The target is ABC-three component system middle component 6, from Coprobacillaceae.

Target sequence: MILSNNSNPKNSLYFIGGIILTLMKKKEEYDYLELYTELRNNHNISFQLYNYVLDWLYLISAIKFDEKEGVIKCL

Starting nanobody binder, numbered sequentially along the chain: QVQLVESGGALVQPGGSLRLSCAASGFTLRLYFVRWYRQAPGKEREWVAGMFGIGISISYEDSVKGRFTISRDDARNTVYLQMNSLKPEDTAVYYCNVPYEGEYWGQGTQVTVSS

Co-folded model of the target and the binder:
């Protein structure tokens, strides 16, 4: 587990995952790279952490991917 | 620095098989989004297959379903496209694509299916 970002709860897996799901309810889907860019505007996350969070959201069935269009969908 | 290199393209007979490779350097492919595209002469580049994350989210273009299989070898940092039951209409330059903090494309590998 990556805890090097020091006790800042805004960088925790669950915090970032919650933000992603909230953004996706507003737009229904996001381009894979654009979502990362939007998160980086307000949060200090690495691309590696971003992908780890997405993988977790997928495994708990909170999101799915459209591999053709390169988009992430809520549901 | 970040680089994708496709290989494995060849001339094959209809009904034959090929395995294409997309080797990544400068970053680790594991957990990342990887797609295969192809472009025939005079046509637009079209999506063929894609794989995200740990490899359990995979999809294929309808015309290749059941014939092509995307997979990866994390130890070699490489993604594969196994192409079976090849047809003349599969003739194209095949490209891999990885959106890793930006869009990255390989140089392509030529597949020719001809009797």

All structures and outcomes here are computed, and none has been measured.

Problem: What do Gly55Ser and Ile56Leu do in the binder's CDR2?

Solution: The variant outperforms the start in silico and becomes the current lead. Where glycine had no steady contact, Ser55 hydrogen-bonds to target Asp55 and rests against target Tyr58. Leu56 only grazes Tyr58, giving up isoleucine's backbone bond to it and contact with target Leu59. The new polar contacts may outweigh that loss.

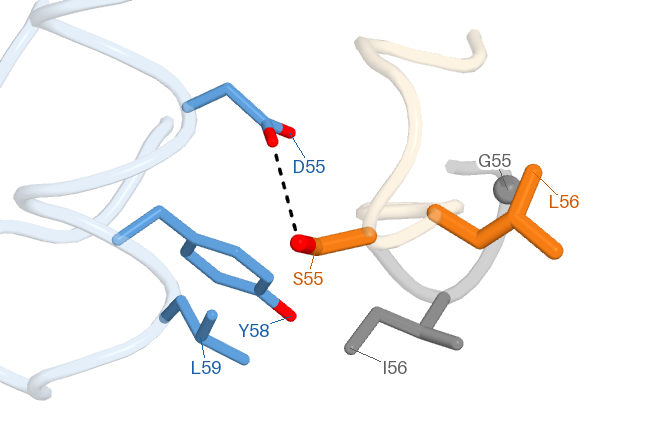
Gly55Ser and Ile56Leu near target Asp55, Tyr58 and Leu59, with the old binder overlaid on the new pose (old side chains gray, new orange, target blue). In every panel, a dashed line is a polar contact in that particular model; only those that persist from model to model count as bonds in the text.

Problem: How does the current lead respond to Leu29Ser (CDR1), Ile54Ser (CDR2) and Glu103Asp (CDR3)?

Solution: It is predicted to bind better, and these changes carry forward. Ile54 lay against target Tyr52 and bonded to target Asp55 through its backbone; Ser54 instead offers that carboxylate a hydroxyl. Ser29 brushes target Phe47, and position 103 stays without steady contact. No single change can be credited.

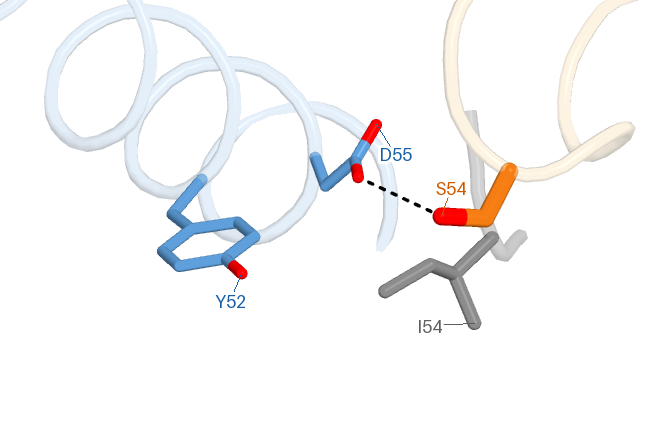
Ile54Ser beside target Tyr52 and Asp55.

Problem: What follows from Phe52Ser, Ser57Gly and Ser59His in CDR2?

Solution: Binding is far less likely, by the model, which cannot place the variant reliably. Phe52 sat against target Tyr32, Leu54 and Phe65, while both serines hydrogen-bonded to target Glu67. Losing a nonpolar ring and these hydroxyls together probably undermines the loop's grip.

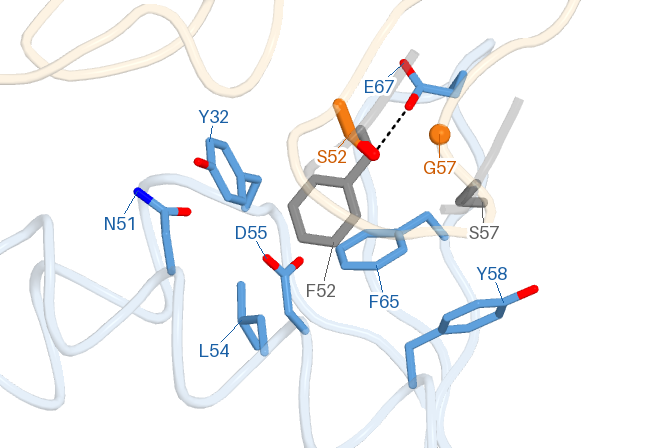
Phe52Ser and Ser57Gly near target Tyr32, Leu54, Phe65 and Glu67.

Problem: How do Phe33Arg (CDR1), Ser57Tyr and Tyr100Phe (CDR3) fare?

Solution: They are predicted to be very harmful together. Arg33 forms a salt bridge with target Glu67 but loses phenylalanine's contact with target Phe65. Tyr57 reaches Phe65, yet neither it nor binder Ser59 now hydrogen-bonds to Glu67. Phe100 keeps target Phe47 and loses target Tyr32, and binder Arg35 releases the backbone of target Lys68. The salt bridge apparently cannot repay these losses.

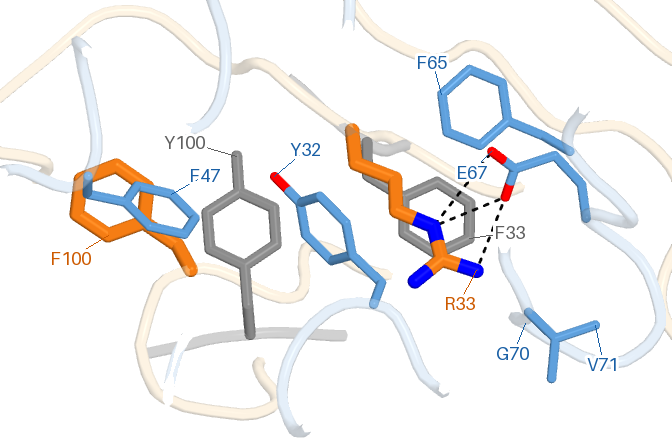
Phe33Arg and Tyr100Phe near target Tyr32, Phe47, Phe65 and Glu67.

Problem: What is the effect of Tyr32Leu and Arg35Thr in CDR1?

Solution: The variant underperforms badly in silico, and its placement is uncertain. Binder Tyr32 leaned on target Phe47 and Asn51, and Arg35 hydrogen-bonded to the backbone of target Lys68. Leucine lacks the flat ring, and threonine is probably too short for that bond.

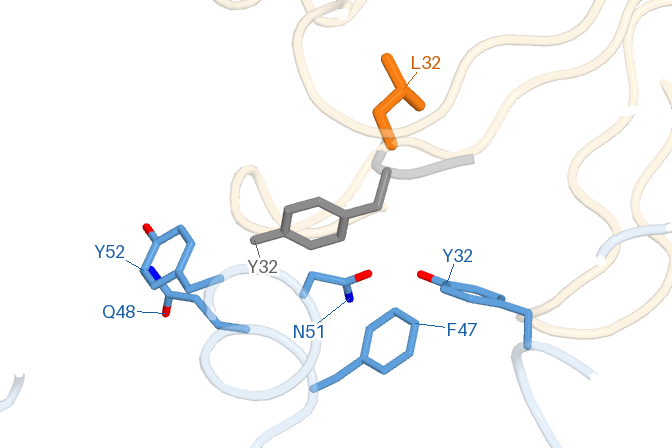
Tyr32Leu, overlaid on the earlier pose, near target Phe47 and Asn51.

Problem: What about Tyr32Ile, Arg35Leu and Leu56Thr?

Solution: Predicted binding is much worse, with no dependable pose. The same CDR1 contacts are at stake, and leucine's side chain cannot donate a hydrogen bond. Threonine also offers less nonpolar surface than Leu56, which in the current lead nestles against target Asp55, Tyr58 and Leu59.

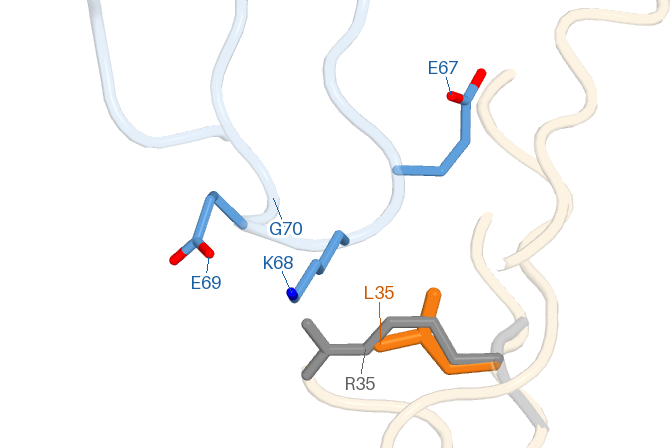
Arg35Leu, overlaid on the earlier pose, near target Glu67 to Gly70.

Problem: Where do Phe33Val and Gly50Asp (CDR2) take the design?

Solution: It becomes far less likely to bind, and the model finds no convincing arrangement. Valine is probably too small to span target Tyr32, Phe65, Glu67 and Gly70 as Phe33 did. Gly50 only skimmed Glu67, so aspartate there may bring crowding and charge repulsion.

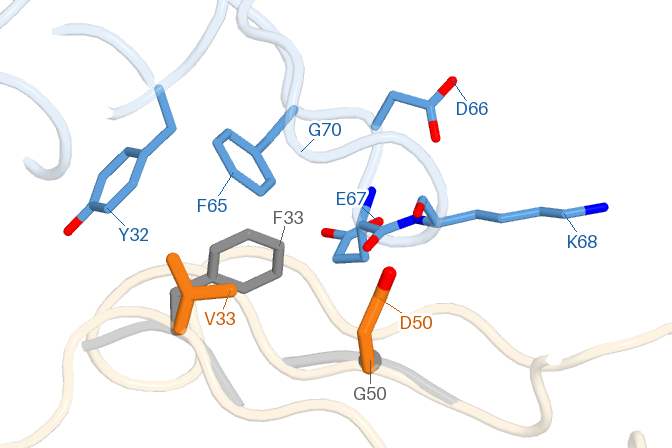
Phe33Val and Gly50Asp, overlaid on the earlier pose, near target Tyr32, Phe65 and Glu67.

Problem: How do Phe52Leu and Ser57Lys compare with the current lead?

Solution: The pair is predicted to bind worse. Leu52 retains target Phe65 but no longer reaches target Tyr32 or Leu54. Lys57 trades serine's hydrogen bond to target Glu67 for a salt bridge and leaves target Tyr58, while binder framework residue Trp47 loses Glu67. Charge pairing seems a poor substitute for close packing.

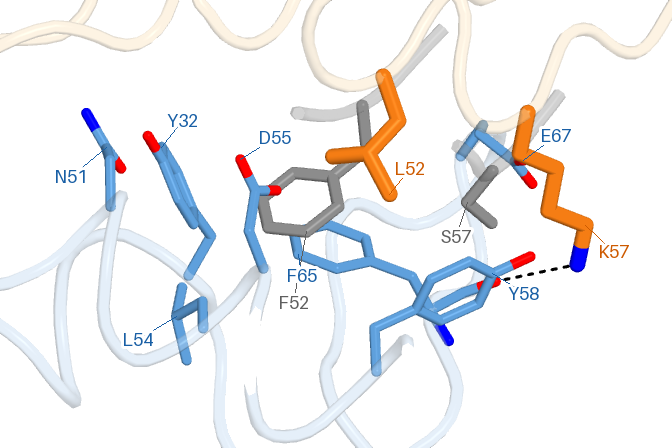
Phe52Leu and Ser57Lys near target Tyr32, Leu54, Phe65 and Glu67.

Problem: What happens with Leu56Ile and Pro99Ala (CDR3)?

Solution: They are predicted to be harmless but no help, so the current lead stays. Ile56 drops leucine's contacts around target Tyr58, while Ala99 meets target Tyr32 and Leu33, which proline does not steadily touch in the current lead. Loss and gain may cancel.

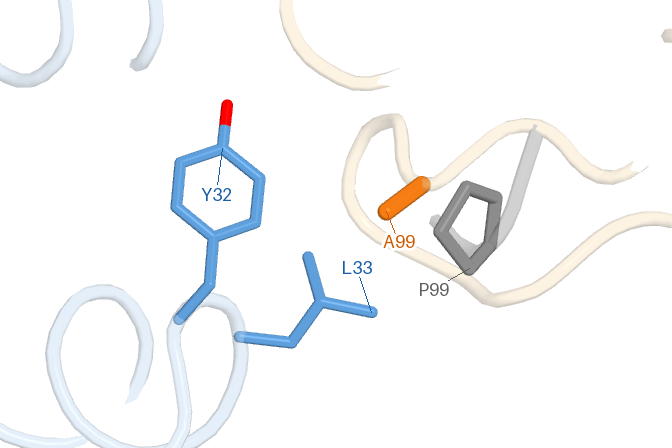
Pro99Ala beside target Tyr32 and Leu33.

Problem: What comes of Phe33Ala, Gly53Pro and Ser59Pro?

Solution: This variant is predicted to bind far worse and has no trustworthy pose. Alanine removes the ring lying against target Tyr32 and Phe65, and Pro59 removes a hydroxyl bonded to target Glu67. Proline may also distort CDR2 where Gly53 lightly touched target Asp55.

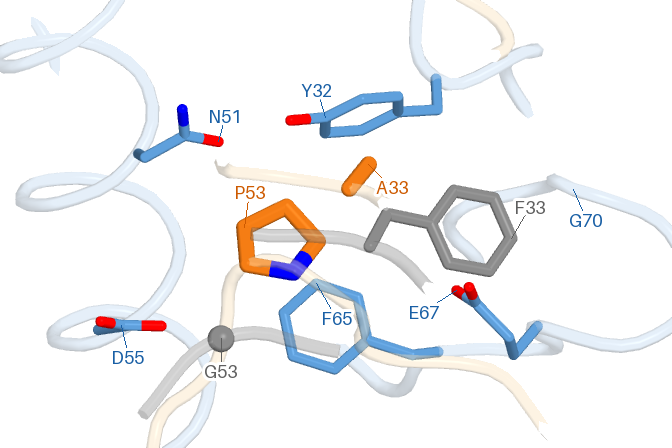
Phe33Ala and Gly53Pro near target Tyr32, Asp55, Phe65 and Glu67.

Problem: How does the model judge Arg35Leu with Ser59Ile?

Solution: It predicts great harm and cannot settle on a complex. Nonpolar side chains replace the hydrogen-bond donors to target Lys68's backbone and Glu67, likely leaving that target loop short of polar partners.

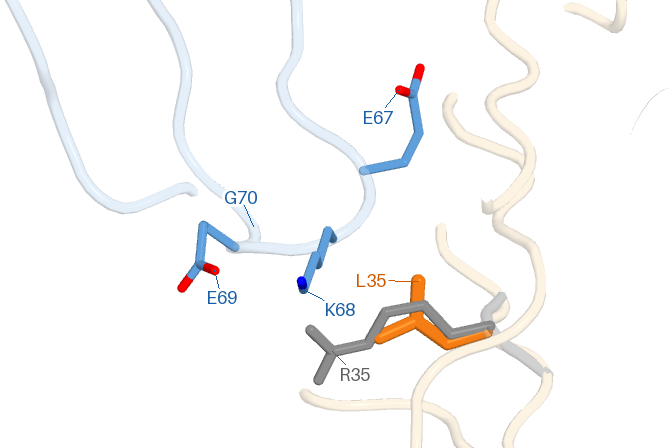
Arg35Leu, overlaid on the earlier pose, beside target Glu67, Lys68, Glu69 and Gly70.

Problem: What do Ser54Gly and Tyr100Arg bring?

Solution: The variant performs about equally in silico and is not kept. Gly54 loses the hydrogen bond to target Asp55. Arg100 keeps tyrosine's contact with target Phe47, though not with target Tyr32. Both positions appear tolerant.

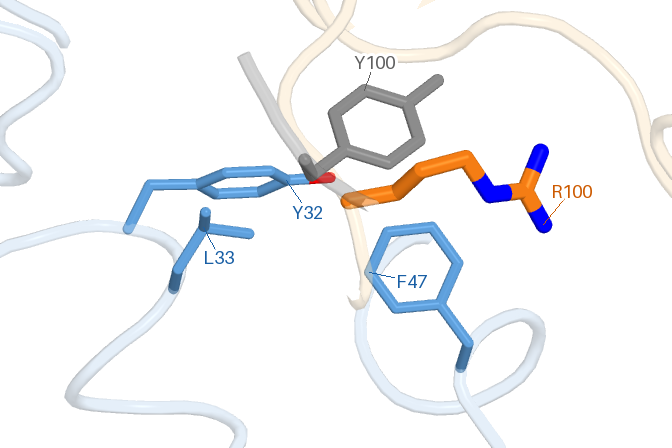
Tyr100Arg near target Tyr32, Leu33 and Phe47.

Problem: What if Arg35Ala accompanies Phe52Leu?

Solution: The model makes binding much less likely and gives no reliable pose. Alanine cannot make arginine's bond to target Lys68, and leucine offers target Tyr32 and Leu54 less surface than Phe52. The earlier Leu52 variant kept a pose, which casts suspicion on Ala35.

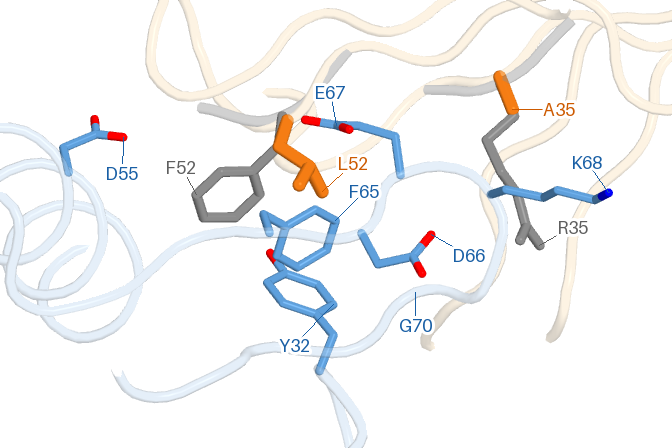
Phe52Leu and Arg35Ala, overlaid on the earlier pose, near target Tyr32, Phe65 and Lys68.

Problem: How do Tyr32Glu and Gly50Ala turn out?

Solution: They underperform by a wide margin in silico. Glu32 keeps target Asn51, loses target Phe47 and sits near target Asp55, which probably repels it. Binder Arg30 gains a salt bridge to Asp55, but Ser54 loses its bond there. Ala50 presses on target Glu67, while binder Trp47 loses that contact.

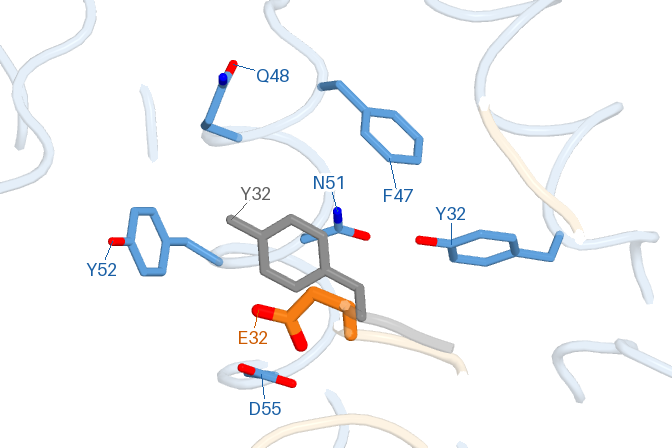
Tyr32Glu near target Phe47, Asn51 and Asp55.

Problem: What results from Leu31Ile and Val34Ala in CDR1?

Solution: The pair is predicted to be helpful and becomes the current lead. Neither position steadily touches the target before or after, so direct contacts do not explain the gain. Binder Tyr32 now meets target Tyr52, and Ser54 adds a backbone bond to target Asp55, perhaps because the loops settle differently.

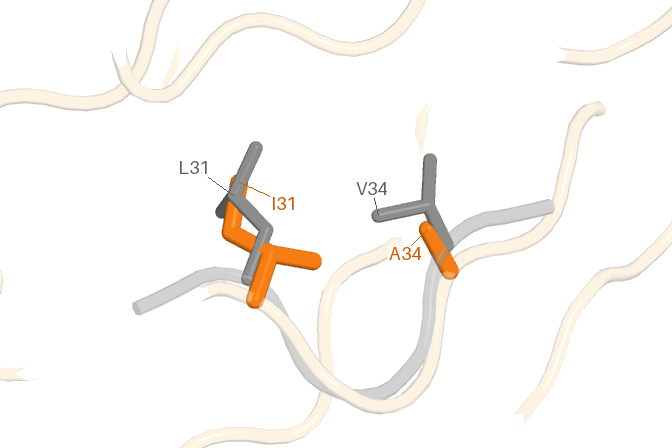
Leu31Ile and Val34Ala, with no target residue close enough to draw.

Problem: What is predicted for Arg35Leu with Glu101Ile (CDR3)?

Solution: Binding is expected to be far worse, and the pose is unresolved. Leucine again removes the donor to target Lys68. Glu101 lay along target Tyr36 and Phe47, where branched isoleucine may fit poorly, but its share of the harm is unknown.

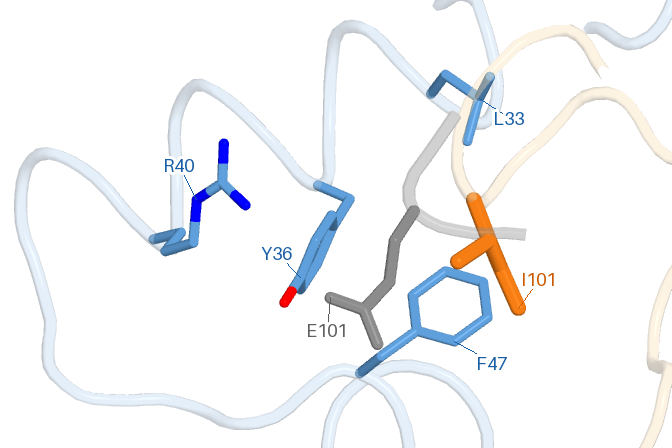
Glu101Ile, overlaid on the earlier pose, near target Leu33, Tyr36, Arg40 and Phe47.

The best design overall combines Leu29Ser, Leu31Ile, Val34Ala, Ile54Ser, Gly55Ser, Ile56Leu and Glu103Asp. It is predicted to bind far better than the start, with a confidently modelled interface.

Final sequence: QVQLVESGGALVQPGGSLRLSCAASGFTSRIYFARWYRQAPGKEREWVAGMFGSSLSISYEDSVKGRFTISRDDARNTVYLQMNSLKPEDTAVYYCNVPYEGDYWGQGTQVTVSS

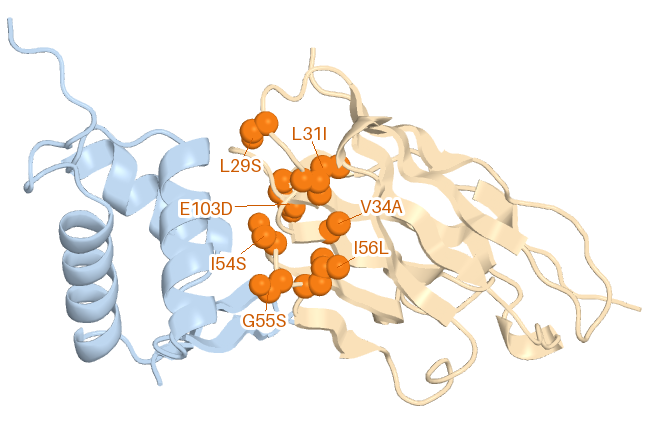
The final complex, target pale blue and binder pale orange, with side chains that differ from the start as orange spheres.

The predictions favor an aromatic core: binder Phe33 and Phe52 against target Tyr32 and Phe65, and binder Tyr32 against target Asn51 and Tyr52. At the target's loop, they favor Arg35 reaching the Lys68 backbone, small hydroxyls at binder positions 57 and 59 for Glu67, and Trp47 alongside. Binder Ser54 suits target Asp55 but appears replaceable. CDR3 covers target Leu33, Tyr36 and Phe47, with some freedom at binder positions 99 and 100.

The predictions disfavor shrinking the core rings, replacing Arg35, adding acids near target Asp55 or Glu67, and trading snug contacts for salt bridges. Because changes always came in groups, each of these preferences is an inference.